Engineer: The target is a thioredoxin-dependent peroxiredoxin from leotiomyceta: MLPKRSPRSEAGVVLFTYPKASTPGCTTQVCLFRDSYEPLTATGLAIHGLSADSTKANTTFKEKKELPYPLLCDPQRTLIGAIGLKKAPSGTQRGVFVVNKEGKILAAEPGGPAATVEVVKKLVEELSKGEAEGAKE

The starting nanobody, numbered sequentially along its chain, is: EVQLQESGGGLVQAGGSLRLSCAASGRSFSTYLMGWFRQAPGKEREFVAEIFPGVDLAYYADSVKGRFTISRDNAKNTVYLQMNSLKPEDTAVYYCAATDLSSPYYAYWGQGTQVTVSS

Predicted starting complex, target first:
């Protein structure tokens, strides 16, 4: 089951990267994003997992862990490389990349499974604060 | 250096369809974020659609969602905008744009192609 195209959110796009589907660290990471999914998307951020796994491997991973968000398949690491998360000499660095609807990079950093989720949580808090202030105007 | 060239614009009746093309030369844009923008007379240039490199991920302005589809063909170094169910308010000059993902702004722009939707 291939990921659906996502509409651009008002707040932006989250791409979190993982080295290999269905491995322990990657399982921890995707489940943390799943378990926090509602608050993480409350401001409209669109969450996507990103790895160089095949479509089959990522589909199995998403289904087995009941993930409410797509897992993007980047076997050539084209997008992974473009966001600076390729790992030398080969592979994918675990990390998180966030860009808003205007194309501004809000985060681009490596990190462990929990750290990548915490980056997004902090951004959601900042966006919620800005949205509430804008609504008062 | 690098050049983006749009084509496929023209005059079309409301409800009709057009496909815009944007051919890139001077380098491969396979790792670039590619987008379409438009500018109607007297208005600011506005975002229409963008497509990420390497994966099936694209975004659209609310005003075109469900009617327009962005796609890319890396072998031809070309990005497309399929525009269906066109409305008079879609009348504008359409610009192709490109940037690498380390940049907060689109760095490369085409010359534009006119789309006119008559009622």
């Amino acid at each position: 089951m291939l990921p659906k195209r996502s509409p651009r959110s008002e707040a932006g796009v989250v791409l979190f990267t993982y080295p290999k589907a269905s491995t322990p660290g990657c399982t921890t990471q995707v489940c943390l994003f799943r378990d926090s999914y509602e608050p993480l998307t409350a401001t409209g951020l669109a969450i996507h997992g990103l790895s160089a796994d095949s479509t089959k491997a990522n589909t199995t991973f998403k289904e087995k862990k009941e993930l409410p968000y797509p897992l993007l398949c980047d076997p050539q690491r084209t997008l992974i490389g473009a966001i600076g998360l390729k790992k030398a000499p080969s592979g994918t660095q675990r990390g998180v990349f966030v860009v808003n609807k205007e194309g501004k990079i809000l985060a681009a950093e490596p990190g462990g499974p929990a750290a990548t989720v915490e980056v997004v949580k902090k951004l959601v808090e900042e966006l919620s604060k800005g949205e509430a202030e804008g609504a008062k105007e | 250096e690098v050049q983006l060239q749009e084509s496929g614009g023209g005059l079309v009746q409301a409800g009709g369809s057009l496909r815009l093309s944007c051919a890139a030369s001077g380098r491969s844009f396979s790792t670039y974020l590619m987008g379409w923008f438009r500018q109607a007379p007297g208005k600011e240039r506005e975002f229409v659609a963008e497509i990420f490199p390497g994966v099936d991920l694209a975004y659209y302005a609310d005003s075109v969602k469900g009617r327009f589809t962005i796609s890319r063909d890396n072998a031809k170094n070309t990005v497309y905008l399929q525009m269906n169910s066109l409305k008079p308010e879609d009348t504008a000059v359409y610009y192709c744009a490109a940037t690498d993902l380390s940049s907060p702004y689109y760095a490369y722009w085409g010359q534009g192609t006119q789309v006119t939707v008559s009622s």

Analyst: All complexes are modelled and all binding outcomes are predicted from them, so nothing here is measured.

Engineer: Is the binder's L57S/Y59A mutant predicted to bind better?

Analyst: No, far worse. In CDR2, L57 rests against target H48 and L72, and Y59 against target R8 and V13. The mutant has no reliable pose, probably because the smaller side chains give up that packing.

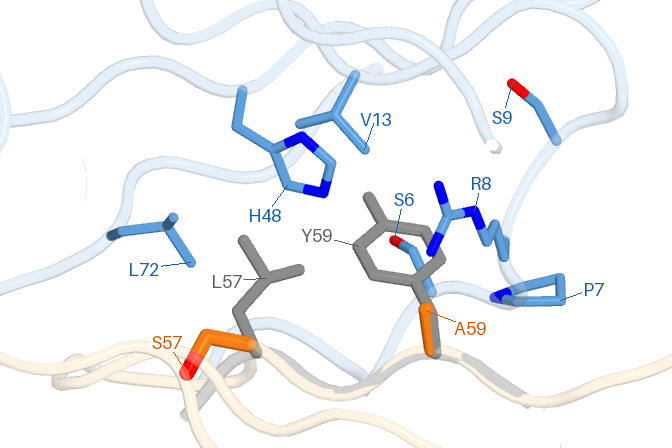
L57S/Y59A is overlaid on the earlier pose near target R8, V13, H48 and L72, with old side chains gray, new ones orange and target residues blue. In every panel, a dashed line is a polar contact in that particular model; the text follows the consensus of the predictions, so the two can differ.

Engineer: Can F52Y be regarded as beneficial?

Analyst: Yes, it is predicted to help, and becomes the best design so far. F52 in CDR2 only grazes the target's helix residue L79, whereas tyrosine packs against it. The edit keeps the aromatic ring and adds a hydroxyl, which may give a closer fit.

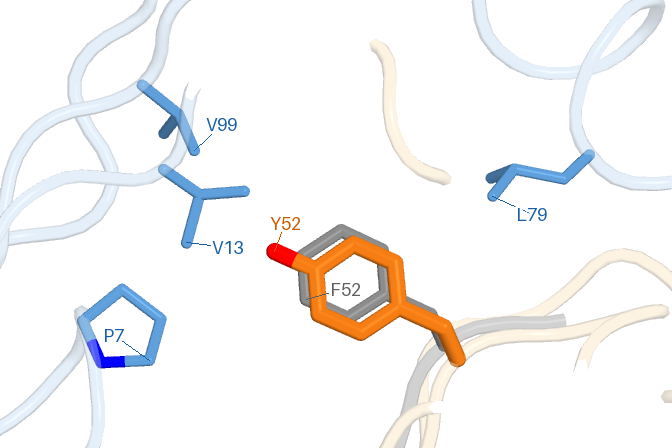
F52Y is shown with target P7, V13, L79 and V99.

Engineer: Is binding diminished by adding T99N/S102A/S103G/Y105K?

Analyst: No, predicted binding is enhanced, and these CDR3 edits are kept. T99 has no stable contact, but N99 hydrogen-bonds to the backbone of target G103. Binder residue 102 still brushes target I105, binder residue 103 shifts its light touch from target G103 to I105, and K105 newly grazes target E102 and G103. The pose also moves, bringing binder Y52 against target V13 and binder Y59 against target A46 and H48. No single edit can take the credit.

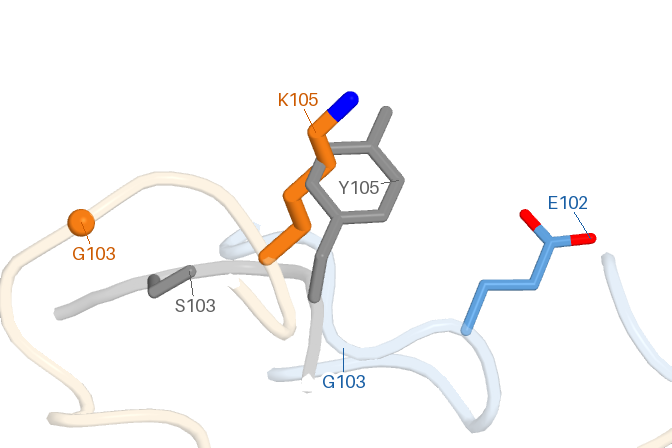
Binder edits Y105K and S103G are shown with target E102 and G103.

Engineer: How would L57Y/G103D change the interaction?

Analyst: It would greatly weaken predicted binding. Binder L57 lies against target H48 and L72, and binder G103 just reaches target I105, but the mutant cannot be placed with confidence. Either the larger ring or the new charge could be responsible.

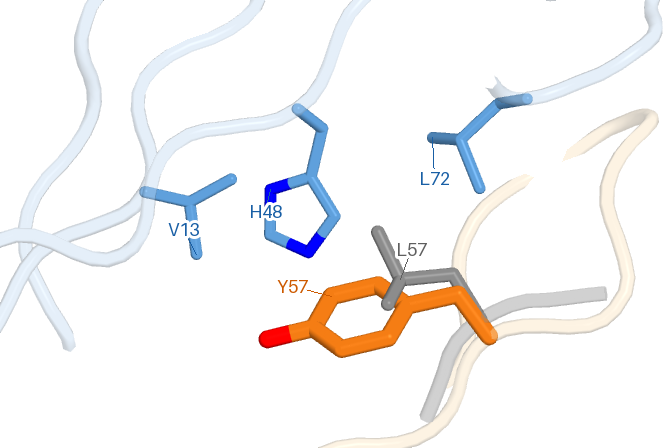
L57Y is overlaid on the earlier pose beside target V13, H48 and L72.

Engineer: Is T31I/G54Y/P104A/Y106N predicted to be the better binder?

Analyst: No, much worse, with no dependable pose. Beforehand, binder T31 sits against target T78 and binder Y106 against target G103. Binder G54 skims target C73, D74 and T78, while binder P104 skims the target's 103–105 loop. Crowding at 54 or lost ring packing at 106 is plausible, but the effects cannot be separated.

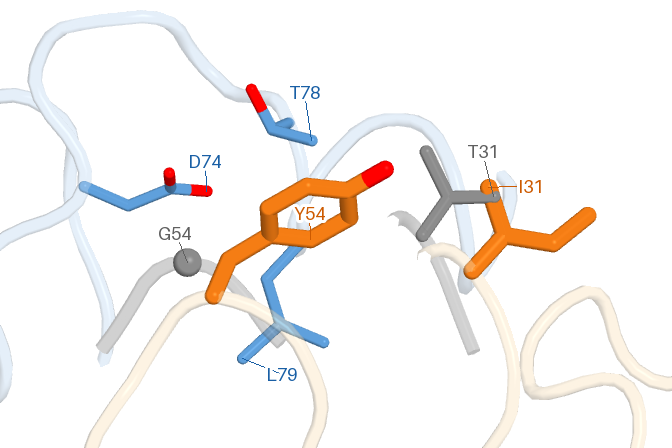
G54Y and T31I are shown with target D74, T78 and L79.

Engineer: Can A102V be regarded as beneficial?

Analyst: No, it is predicted to be strongly detrimental. The alanine touches target I105 only lightly, yet valine leaves no convincing pose. A branched side chain may not fit there, or may distort CDR3.

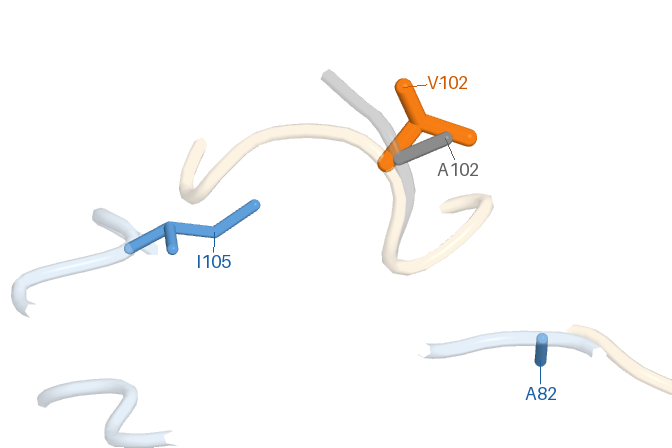
A102V is overlaid on the earlier pose near target A82 and I105.

Engineer: Is binding diminished in Y52L/V55L/A102M/Y106T?

Analyst: Yes, predicted binding drops sharply. In the best design so far, Y52 meets target V13 and L79, and V55 meets target L72, D74 and L79. A102 brushes target I105, and Y106 leans on target G103. Removing two rings while enlarging two small residues may spoil the shape match, and no clear pose remains.

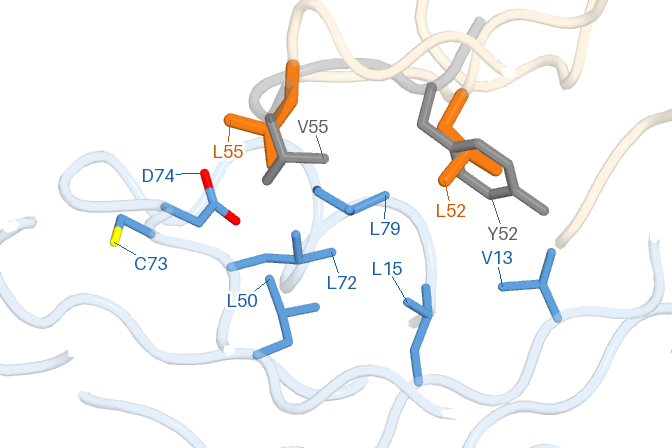
V55L and Y52L are shown with target V13, L72, D74 and L79.

Engineer: How would Y32L/A107F change the interaction?

Analyst: It would strengthen it, according to the prediction, so both edits carry forward. Neither position 32 in CDR1 nor 107 in CDR3 holds a steady target contact before or after, so the contacts don't explain the gain.

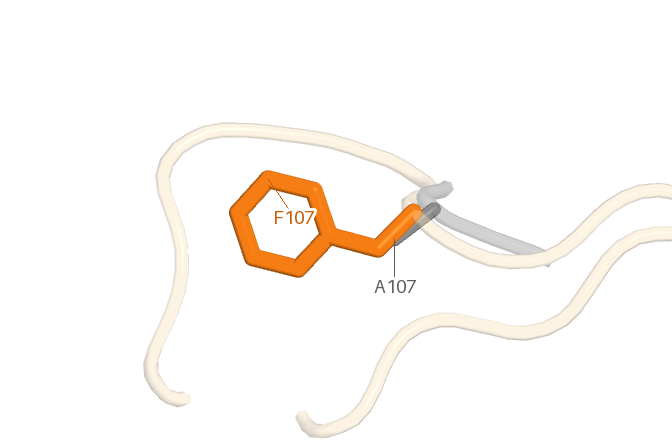
A107F is shown with no target residue close enough to draw.

Engineer: Is L57R predicted to bind better?

Analyst: No, far worse. The leucine packs against H48 on a target strand, and with arginine the placement becomes uncertain. A long, charged side chain probably suits this spot less than a compact nonpolar one.

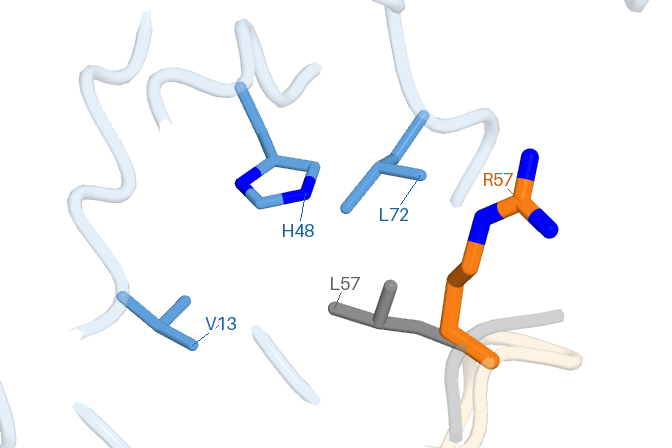
L57R is overlaid on the earlier pose beside target V13, H48 and L72.

Engineer: Can E50Y/V55Y/N99T/P104H be regarded as beneficial?

Analyst: No, it is predicted to be very harmful. The edits remove the charge that pairs E50 with target K101 and the amide that bonds N99 to target G103. They also add bulk at V55, against target L72, D74 and L79, and at P104, beside the target's 103–105 loop. Any of these could explain the lack of a reliable pose.

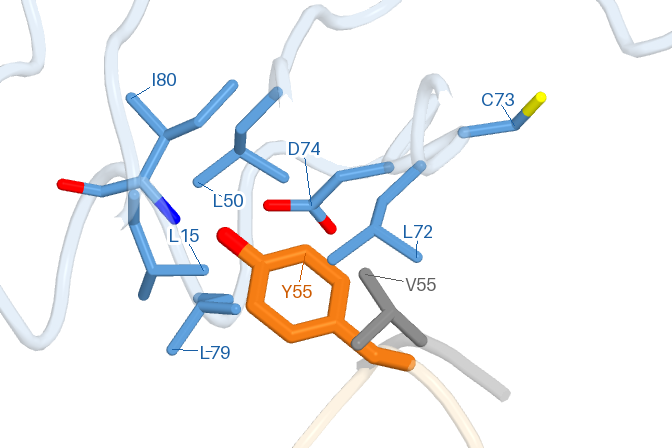
V55Y is overlaid on the earlier pose near target L72, D74 and L79.

Engineer: Is binding diminished in S30G/Y52R/V55P/P104A?

Analyst: Yes, modelled binding falls steeply, and no pose is trustworthy. Binder S30 and P104 make only glancing contacts, but Y52 lies on target V13, L79 and V99. Arginine would bring charge to that nonpolar patch, while proline at 55 might bend CDR2 away from target L72, D74 and L79.

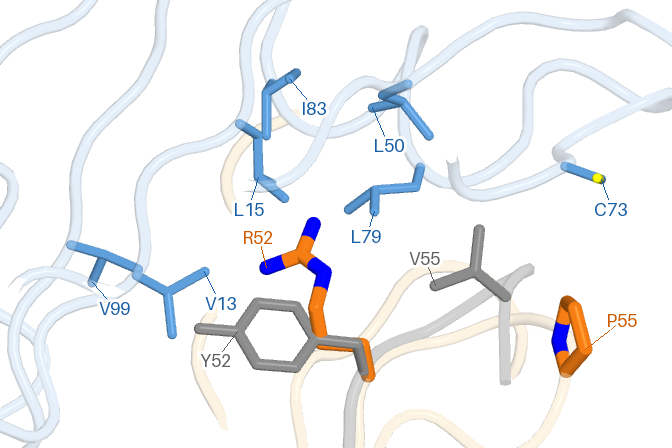
Y52R and V55P are overlaid on the earlier pose near target V13, C73, L79 and V99.

Engineer: How would P53T change the interaction?

Analyst: It is expected to weaken it greatly. The proline rests on target L79, and the mutant has no well-defined pose. The ring may supply both nonpolar contact and a backbone restraint that threonine lacks.

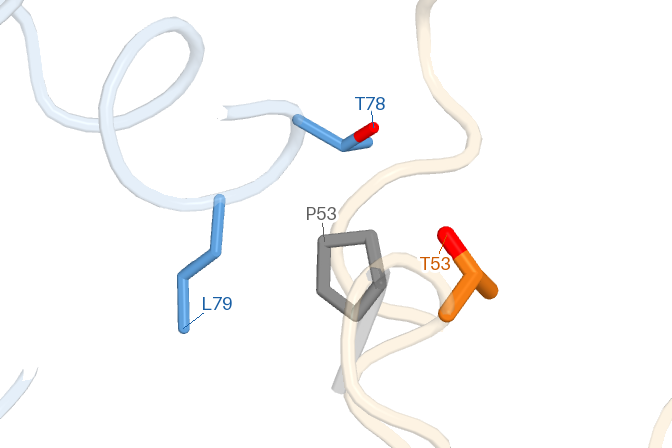
P53T is overlaid on the earlier pose beside target T78 and L79.

Engineer: Is the binder's G103A mutant predicted to be better?

Analyst: No, far worse. Alanine grazes target I105 just as glycine does, but the salt bridge from binder E50 to target K101 disappears. Glycine may permit a loop shape that this pose needs, although the earlier pose accommodates serine.

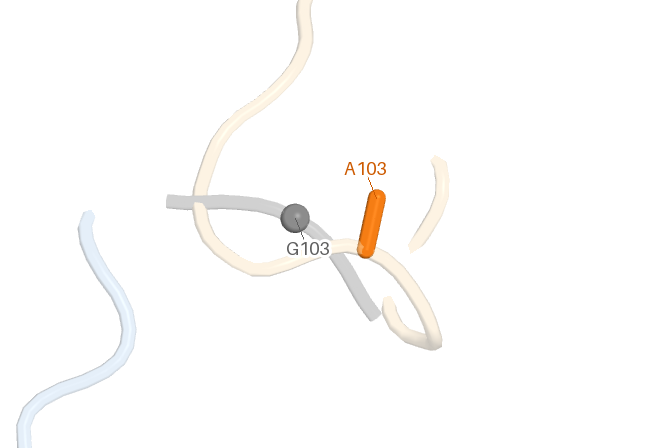
Binder edit G103A is shown with no target residue near enough to draw.

Engineer: Can V55L alone be regarded as beneficial?

Analyst: No, it is predicted to be highly detrimental. Valine nestles against target L72, D74 and L79, while leucine yields no dependable pose. Both are nonpolar, so size or branching probably matters.

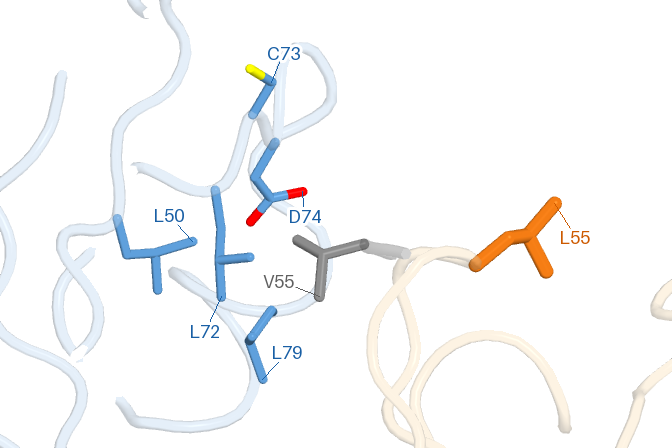
V55L is overlaid on the earlier pose near target L72, D74 and L79.

Engineer: Is binding diminished in Y52N/Y59Q/A102L/G103D?

Analyst: Yes, predicted binding is greatly diminished, and the pose is unresolved. Binder Y52 covers target V13, L79 and V99, while binder Y59 contacts target V13, H48 and K101 and hydrogen-bonds to that histidine. Amides probably cannot replace those rings, and the larger residues at 102 and 103 may crowd target I105.

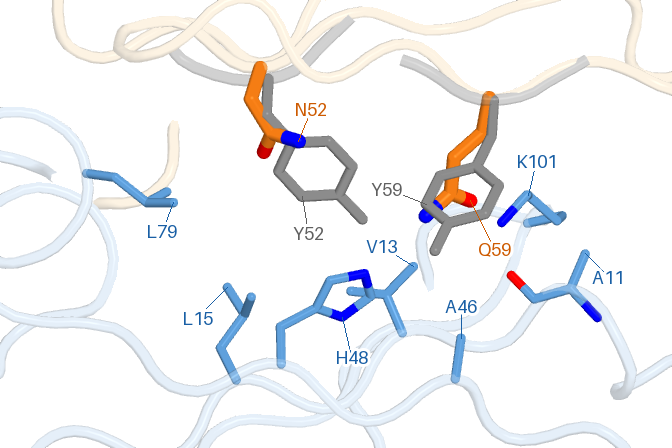
Y52N and Y59Q are overlaid on the earlier pose near target V13, H48, L79 and K101.

Engineer: Which design is best overall?

Analyst: The one carrying Y32L/F52Y/T99N/S102A/S103G/Y105K/A107F, which has a confidently modelled interface and is predicted to bind far better than the start: EVQLQESGGGLVQAGGSLRLSCAASGRSFSTLLMGWFRQAPGKEREFVAEIYPGVDLAYYADSVKGRFTISRDNAKNTVYLQMNSLKPEDTAVYYCAANDLAGPKYFYWGQGTQVTVSS

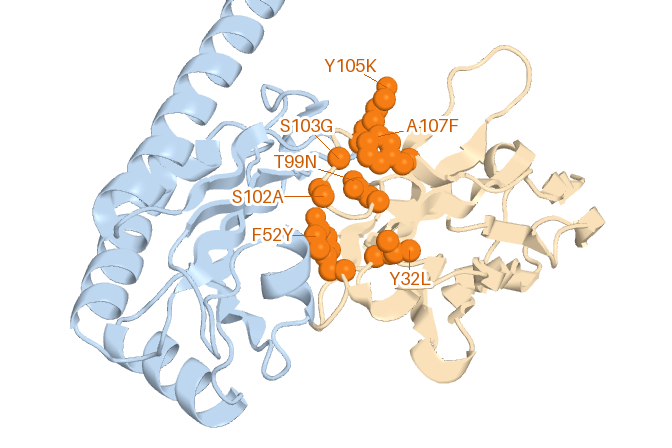
The final complex is shown with the target pale blue, the binder pale orange and side chains that differ from the start as orange spheres.

Engineer: What does this target want from a binder?

Analyst: The predictions favor a closely fitted CDR2: tyrosine at 52 on target V13, L79 and V99, proline at 53 and valine at 55 around target L79, and leucine at 57 and tyrosine at 59 against target H48. Target K101 takes a salt bridge from binder E50 and packing from framework F47.

In CDR3, they favor N99 bonding to the backbone of target G103, Y106 lying on the same target loop, and nonpolar L101 against target A82, I83 and F97, though no mutant isolates these roles. Binder L32 and F107 help as a pair despite lacking steady contacts.

They argue against enlarging binder V55, A102 or G103, putting arginine at 57 or replacing P53 with threonine, and less directly against losing the interface tyrosines. Even a residue that hardly touches the target may need to stay small.